Client: The target is the protein-export chaperone SecB from Streptococcus: MNKPVINLKRYEVDSLLVSRNLTNDDHESETFNLDAKVGHTDDYTHGAVKLSVSLVDKDAMKKISVTVIGYFEINIDENIIDTLYVNGTAILYPYLRSIVSIVSAIDSSEAMLLPTINVLELLDKSQHFEEE

The starting minibinder is: HERRLLMRVIFANGEELELYEGDEEGIKKFVELAMKYGIKNLYPIPDMTPEELIEFLQQLLEALQAAQEEEEEEEEEEQ

A model of the two together, with the target as the first chain:
């Protein structure tokens, strides 16, 4: 039996923004930013992962930001927070990558692509959600 | 035959458009506004599956690309 450690039940797109005017903060920021925050119910049966990306093209003066919230069923008793971060990001990131590619192509003739990521590196930079 | 709301769009000029499942006129309006102004925000409905959202976004992209190709063909014929 190979029941997944967490199982995506639904997701929301919290925001999807396209900007054609970069601020000074945008010029000083990295061209790619990824942030993940996690939360769970008191009984640890359900969890949420809020995954945010931004991609800045300084030559085109363009920024795309996407934030989604995935809602998961939790099927494990240990390492729940780390599993939500790692597996939750791995499950959600391909959706963000697809959304950015399509939306950037809709807004212009050239698509922007999110890079491949190292999920363990993500854990070092992430913040926690408040509990849902 | 109720049509399901799929998303709201805000364009860079502040206009808003609601897009419904199977709404060909809505997609034509989306293409017109997107080509003229550009997109600012997309608000998909929350109970849409990821696959449904990606499929609908691809439909919008295909409609936009078809309109751009039609403009290119008209320009070539005039030249």
């Amino acid at each position: 039996m190979n029941k997944p450690v967490i199982n995506l039940k639904r997701y929301e797109v919290d925001s999807l923004l396209v900007s054609r005017n970069l601020t000074n903060d945008d010029h000083e920021s990295e061209t790619f930013n990824l942030d993940a925050k996690v939360g769970h119910t008191d009984d640890y049966t359900h969890g949420a992962v809020k995954l945010s990306v931004s991609l800045v093209d300084k030559d085109a003066m363009k920024k795309i930001s996407v934030t989604v919230i995935g809602y998961f069923e939790i099927n494990i008793d240990e390492n729940i927070i780390d599993t939500l971060y790692v597996n939750g990001t791995a499950i959600l990131y391909p959706y963000l990558r697809s959304i950015v590619s399509i939306v950037s192509a809709i807004d212009s003739s050239e698509a922007m692509l999110l890079p491949t990521i190292n999920v363990l590196e993500l854990l070092d930079k992430s913040q926690h959600f408040e509990e849902e | 035959h109720e049509r399901r709301l799929l998303m709201r769009v805000i364009f860079a000029n502040g206009e808003e458009l609601e897009l419904y499942e199977g709404d060909e006129e809505g997609i034509k309006k989306f293409v017109e506004l997107a080509m003229k102004y550009g997109i600012k925000n997309l608000y998909p409905i929350p109970d849409m599956t990821p696959e449904e959202l990606i499929e609908f976004l691809q439909q919008l992209l295909e409609a936009l690309q078809a309109a751009q190709e039609e403009e290119e063909e008209e320009e070539e014929e005039e030249q």

Consultant: Every structure and outcome here comes from prediction, with nothing measured.

Client: The first mutant is L42R. On the binder's third strand, Leu42 packs against the target's Leu16. What happens?

Consultant: It scores far below the starting design, and no reliable pose emerges. Arginine probably brings a charge into a spot suited to hydrocarbon.

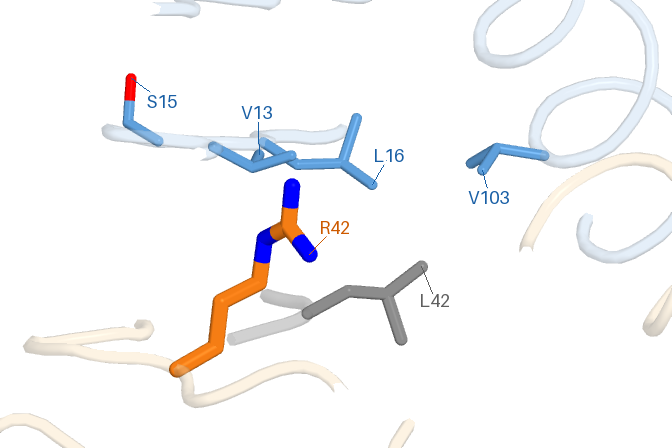
L42R near the target's Val13, Leu16 and Val103, with the old side chain gray, the new one orange and target residues blue. The close-ups each come from a single predicted structure, whose polar contacts are dashed; the text goes by what most predictions agree on, which may be fewer bonds.

Client: What about I54Q, in the binder's second helix? Ile54 lies against the target's Tyr95 and Ser98.

Consultant: That is predicted to be harmful, leaving the binder's placement uncertain. Polar glutamine presumably covers this part of the target's helix less well than isoleucine.

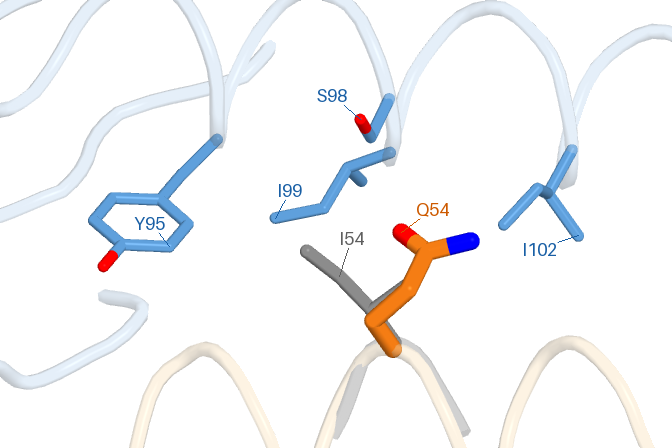
I54Q beside the target's Tyr95, Ser98 and Ile99.

Client: Further along that helix, Leu61 touches the target's Ile102, Ala105 and Ile106. How does L61V fare?

Consultant: It scores below the starting design, without a dependable pose. Valine is still hydrophobic, but it is shorter and less comfortable in a helix, so it may fill the space poorly.

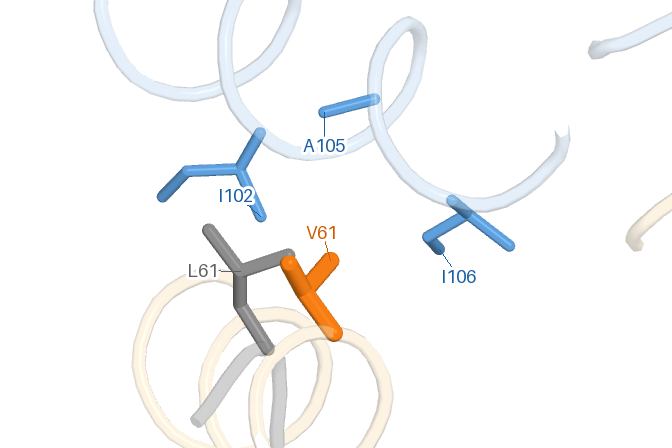
L61V with the target's Ile102, Ala105 and Ile106.

Client: The binder's Glu51 hydrogen-bonds to the target's Tyr95. And with E51F?

Consultant: The substitution is predicted to be harmful, and the complex becomes uncertain. Phenylalanine cannot accept that hydrogen bond, and any ring stacking apparently fails to compensate.

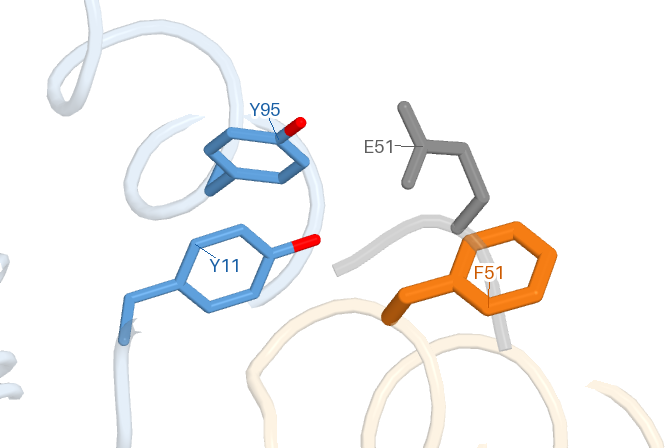
E51F near the target's Tyr11 and Tyr95.

Client: Next is L57A, where the second helix meets the target's Ile99 and Ile102.

Consultant: This mutant scores below the starting design and has no trustworthy pose. Alanine's methyl group likely leaves a gap where leucine reaches the isoleucines.

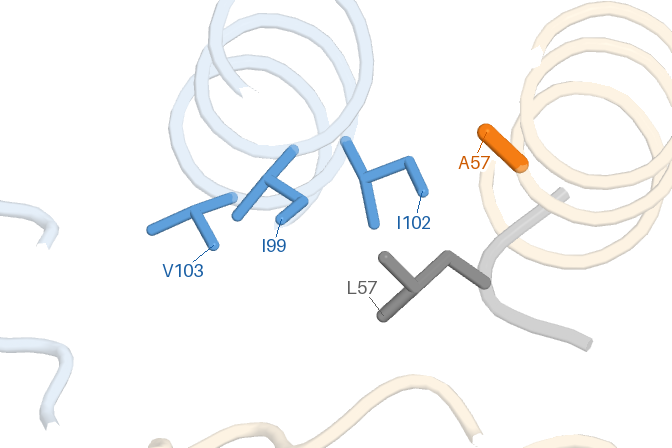
L57A facing the target's Ile99, Ile102 and Val103.

Client: What of K40L/P46Y? The binder's Lys40 pairs backbone to backbone with the target's Val18, and Pro46, in a loop, only grazes the target's Tyr11.

Consultant: Together they are predicted to be harmless, with no advantage. The pose shifts: Leu40 packs on the target's Arg20 and Asn21, while Tyr46 finds no lasting partner. The binder's Asn41 and Met48 hydrogen-bond to the target's backbone at Val18 and Val13, and Pro44 replaces Leu42 against the target's Leu16. Gains and losses may cancel, so the starting sequence remains the working design.

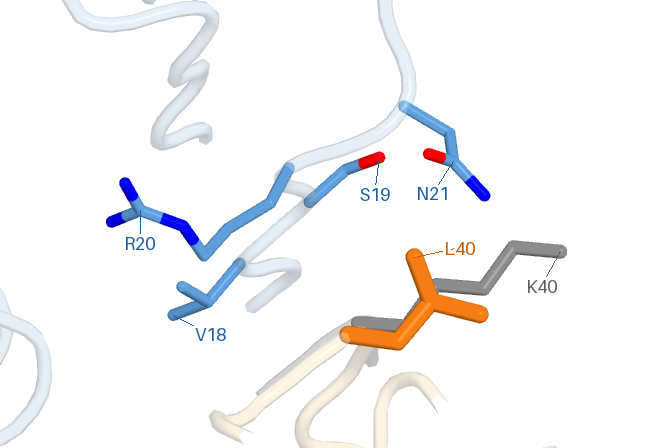
K40L near the target's Val18, Arg20 and Asn21, with the old binder overlaid on the new pose.

Client: In the second helix, Leu53 rests on the target's Ile99. What does L53I do?

Consultant: It scores below the working design, with no convincing pose. Isoleucine matches leucine in size but branches closer to the backbone, suggesting that shape matters here.

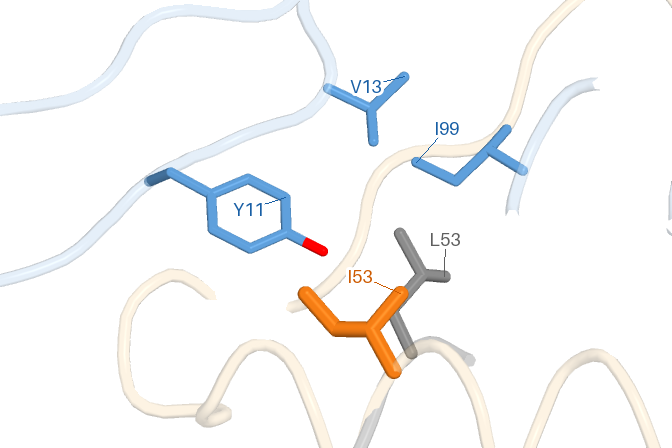
L53I among the target's Tyr11, Val13 and Ile99.

Client: And L53E, replacing the same leucine against Ile99?

Consultant: That is predicted to be very harmful, and the binder has no clear placement. A carboxylate would be costly to bury against a hydrophobic side chain.

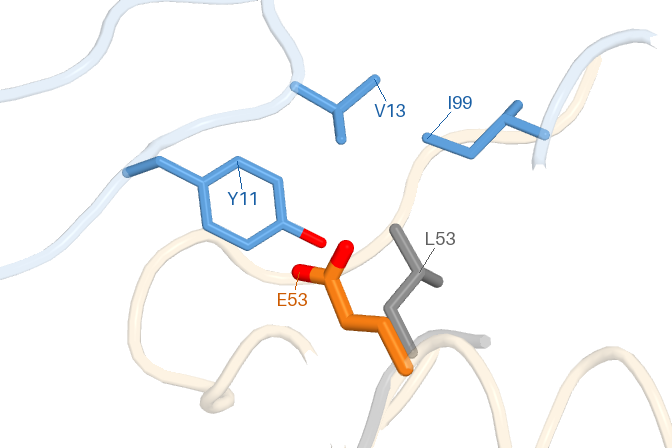
L53E overlaid on the earlier pose, by the target's Tyr11, Val13 and Ile99.

Client: How about L53D at that Ile99 contact?

Consultant: It scores below the working design, though by less than glutamate, and again the pose is unreliable. The contacts don't explain the gap between the acids. Taken together, these mutants suggest a need for both leucine's shape and its nonpolar character.

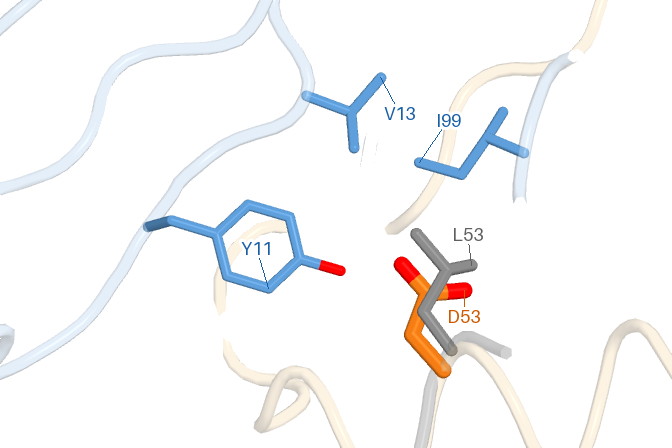
L53D overlaid on the earlier pose, near the target's Tyr11, Val13 and Ile99.

Client: Now F30G/L61K. Phe30, in the binder's first helix, touches the target's Ile106, and Leu61 covers Ile102, Ala105 and Ile106.

Consultant: The pair is predicted to be harmful, and no credible pose results. Glycine removes a ring and may loosen the helix, while lysine brings charge to a greasy patch. Either could be responsible.

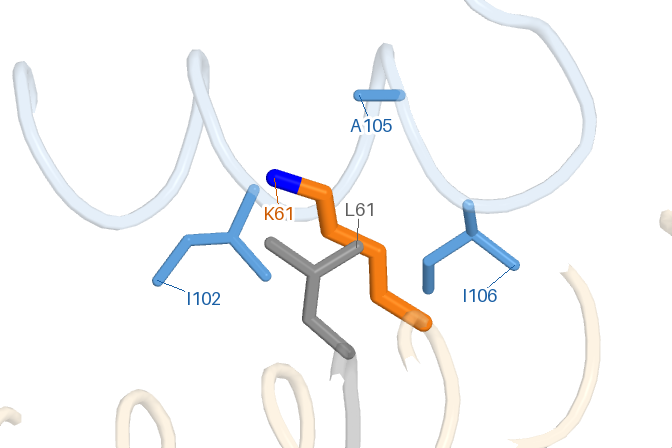
L61K beside the target's Ile102, Ala105 and Ile106.

Client: Gln68, in the second helix, has no persistent contact with the target. What comes of Q68R?

Consultant: It scores above the working design and takes its place. Arg68 hydrogen-bonds to the target's backbone at Ala105 and Ile106. These end a helix, where free carbonyls plausibly welcome a long, positively charged donor. The binder's Leu42, Pro44 and Thr49 also gain packing on the target's Val103, Leu16 and Tyr11, respectively.

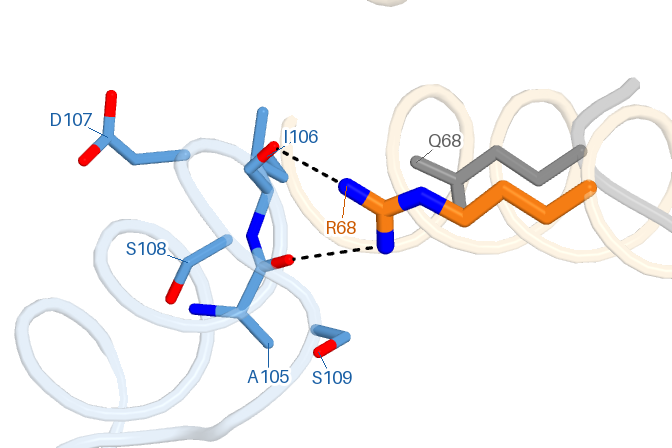
Q68R near the target's Ala105, Ile106 and Ser108.

Client: At the start of the second helix, Pro50 packs on the target's Tyr11 and Tyr95. What about P50M?

Consultant: This is predicted to be helpful, and it joins Q68R in the working design. Met50 touches the same tyrosines, and its flexible chain may fit their rings better. The binder's Ile39 gains packing on the target's Val18 and a backbone hydrogen bond to Arg20, while Leu42 pairs with the backbone of the target's Leu16. In exchange, Pro44 leaves Leu16, and Tyr11 loses the binder's Thr49 packing and Glu51 hydrogen bond.

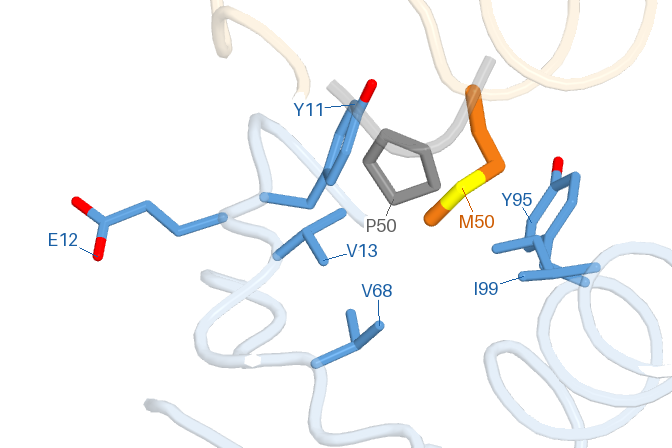
P50M with the target's Tyr11, Val13 and Tyr95.

Client: Then I39L/E77A. The binder's loop residue Ile39 packs on the target's Val18, Ile106 and Asp107, with backbone hydrogen bonds to Arg20 and Asp107. Glu77, in the second helix, makes no steady contact.

Consultant: The mutant scores level with the working design and is not kept. Leu39 preserves those contacts except Val18, Ala77 stays off the target, and the binder's Leu53 slips from the target's Tyr11. Leucine seems an adequate substitute.

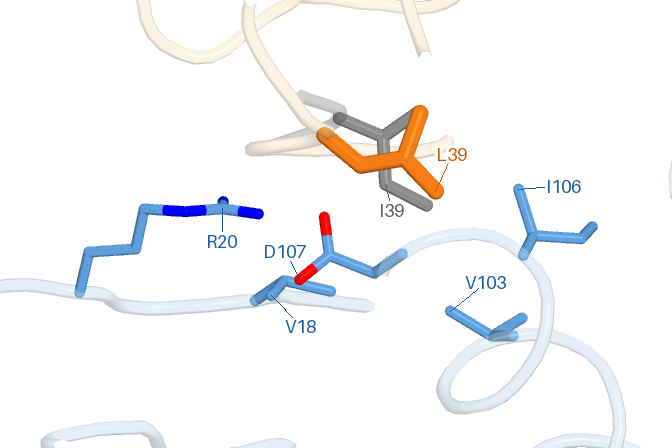
I39L among the target's Val18, Arg20, Ile106 and Asp107.

Client: What does E18D do? The binder's Glu18, on its second strand, has no regular partner on the target.

Consultant: It is predicted to be harmless, and the working design stands. Asp18 likewise stays clear of the target and keeps the charge, which probably explains the lack of change.

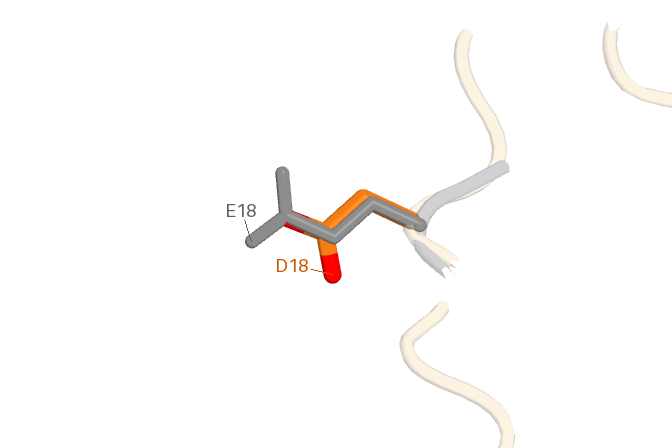
E18D, with no target residue close enough to draw.

Client: And I39L alone, where the isoleucine contacts the target's Val18, Arg20, Ile106 and Asp107?

Consultant: It scores about the same and is not carried forward. Leu39 retains only the Ile106 packing and the backbone hydrogen bond to Asp107, so the other contacts appear dispensable.

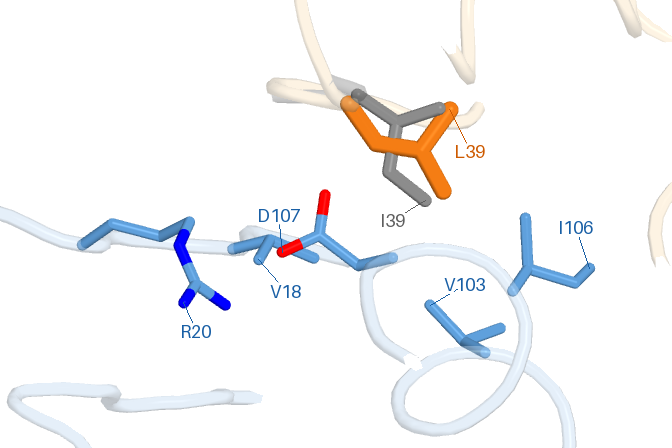
I39L alone, beside the target's Val18, Ile106 and Asp107.

Client: On the third strand, Pro44 sits against the target's Val13. How does P44I do?

Consultant: It scores far below the working design. Ile44 touches both Val13 and Leu16, but the binder's Ile39 loses its packing on the target's Val18 and its backbone hydrogen bonds to Arg20 and Asp107. Proline may hold the strand in a shape that seats the neighboring loop, and extra local packing apparently cannot replace that.

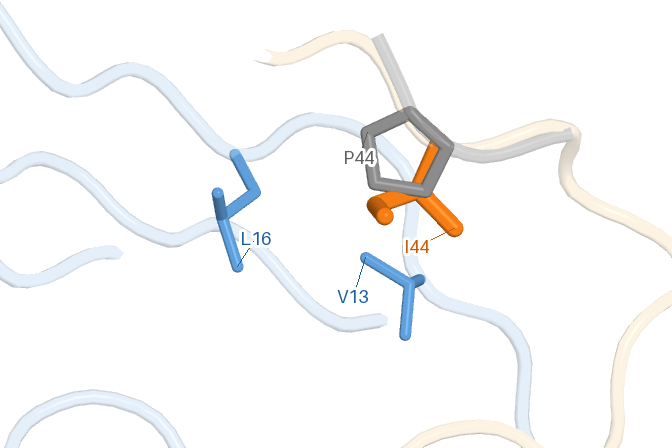
P44I by the target's Val13 and Leu16, with the old binder overlaid on the new pose.

Client: Consider N41E/L64A. Asn41, on the third strand, packs on the target's Leu17, and Leu64, in the second helix, on its Ile106.

Consultant: The combination is predicted to be helpful and enters the working design. Glu41 and Ala64 keep the same partners, while the binder's Ile39 stops packing on the target's Val18 and Asp107. These contacts don't account for the gain, and neither substitution can be credited separately.

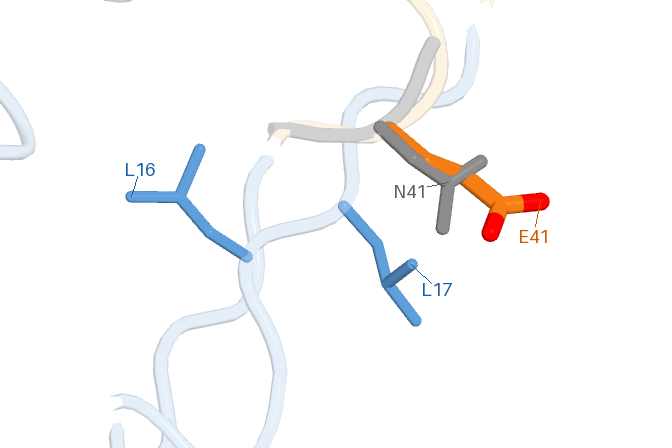
N41E next to the target's Leu16 and Leu17.

Client: What about E32K/A66E? Glu32 in the first helix and Ala66 in the second both lack stable target contacts.

Consultant: The pair scores on a par with the working design and is not adopted. Neither new side chain engages the target, so their charges probably matter little.

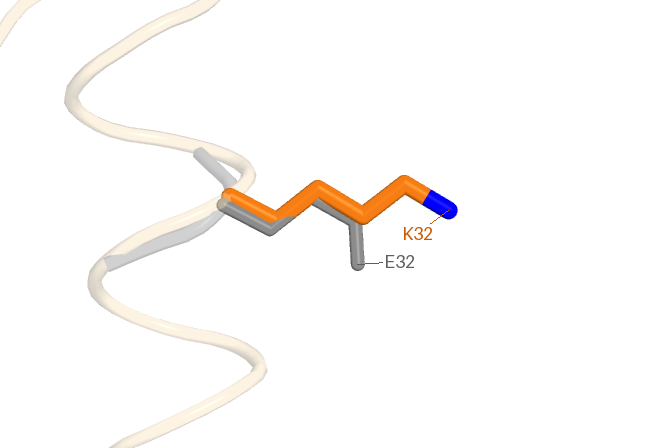
E32K, with no target residue within drawing range.

Client: And E73A? Glu73, late in the second helix, has no consistent contact with the target.

Consultant: That is predicted to be harmless, leaving the working design unchanged. Ala73 also stays away from the target, and alanine generally suits a helix.

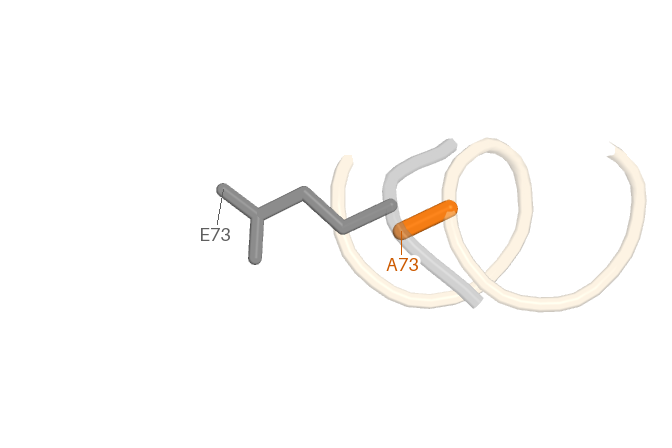
E73A, with no target residue near enough to show.

Client: Which design is best overall?

Consultant: The one carrying N41E/P50M/L64A/Q68R, which scores far above the start and has a confidently predicted interface: HERRLLMRVIFANGEELELYEGDEEGIKKFVELAMKYGIKELYPIPDMTMEELIEFLQQLLEAAQAAREEEEEEEEEEQ

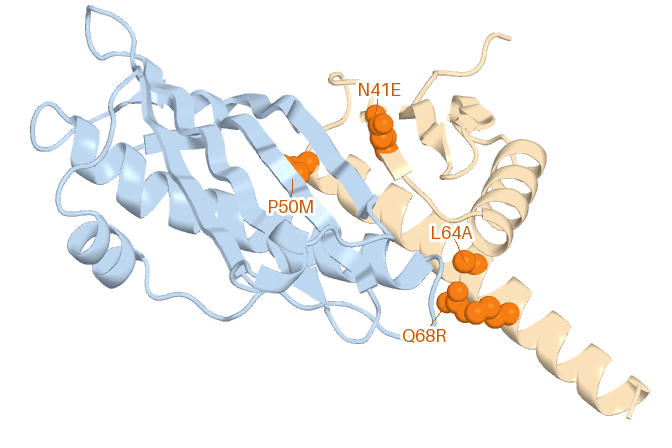
The final complex, with the target pale blue, the binder pale orange and side chains that differ from the start as orange spheres.

Client: What does this target want from a binder?

Consultant: The predictions favor a strand paired with the target's strand, alongside a helix lying on its hydrophobic helix. On the binder's strand, Lys40 and Leu42 make backbone hydrogen bonds to the target's Val18 and Leu16. Position 42 favors a nonpolar side chain against Leu16 and Val103, and position 44 prefers proline to isoleucine beside Val13.

Along the binder's helix, the predictions favor methionine at 50 against the target's Tyr11 and Tyr95, a hydrogen-bond acceptor at 51 for Tyr95, and isoleucine at 54 over Ser98. Leucines at 53, 57 and 61 cover the nonpolar surface from the target's Tyr11 to Ile106, and arginine at 68 reaches the backbone around the end of the target's helix. The binder's Phe30 and Ile39 also pack on Ile106, with leucine tolerated at 39. Glu41 and Ala64 are supported only as a pair.

Avoid charge at binder positions 42 and 53, a polar replacement at 54, and shrinking or reshaping the central leucines. Substitutions that stay clear of the target are predicted to change little.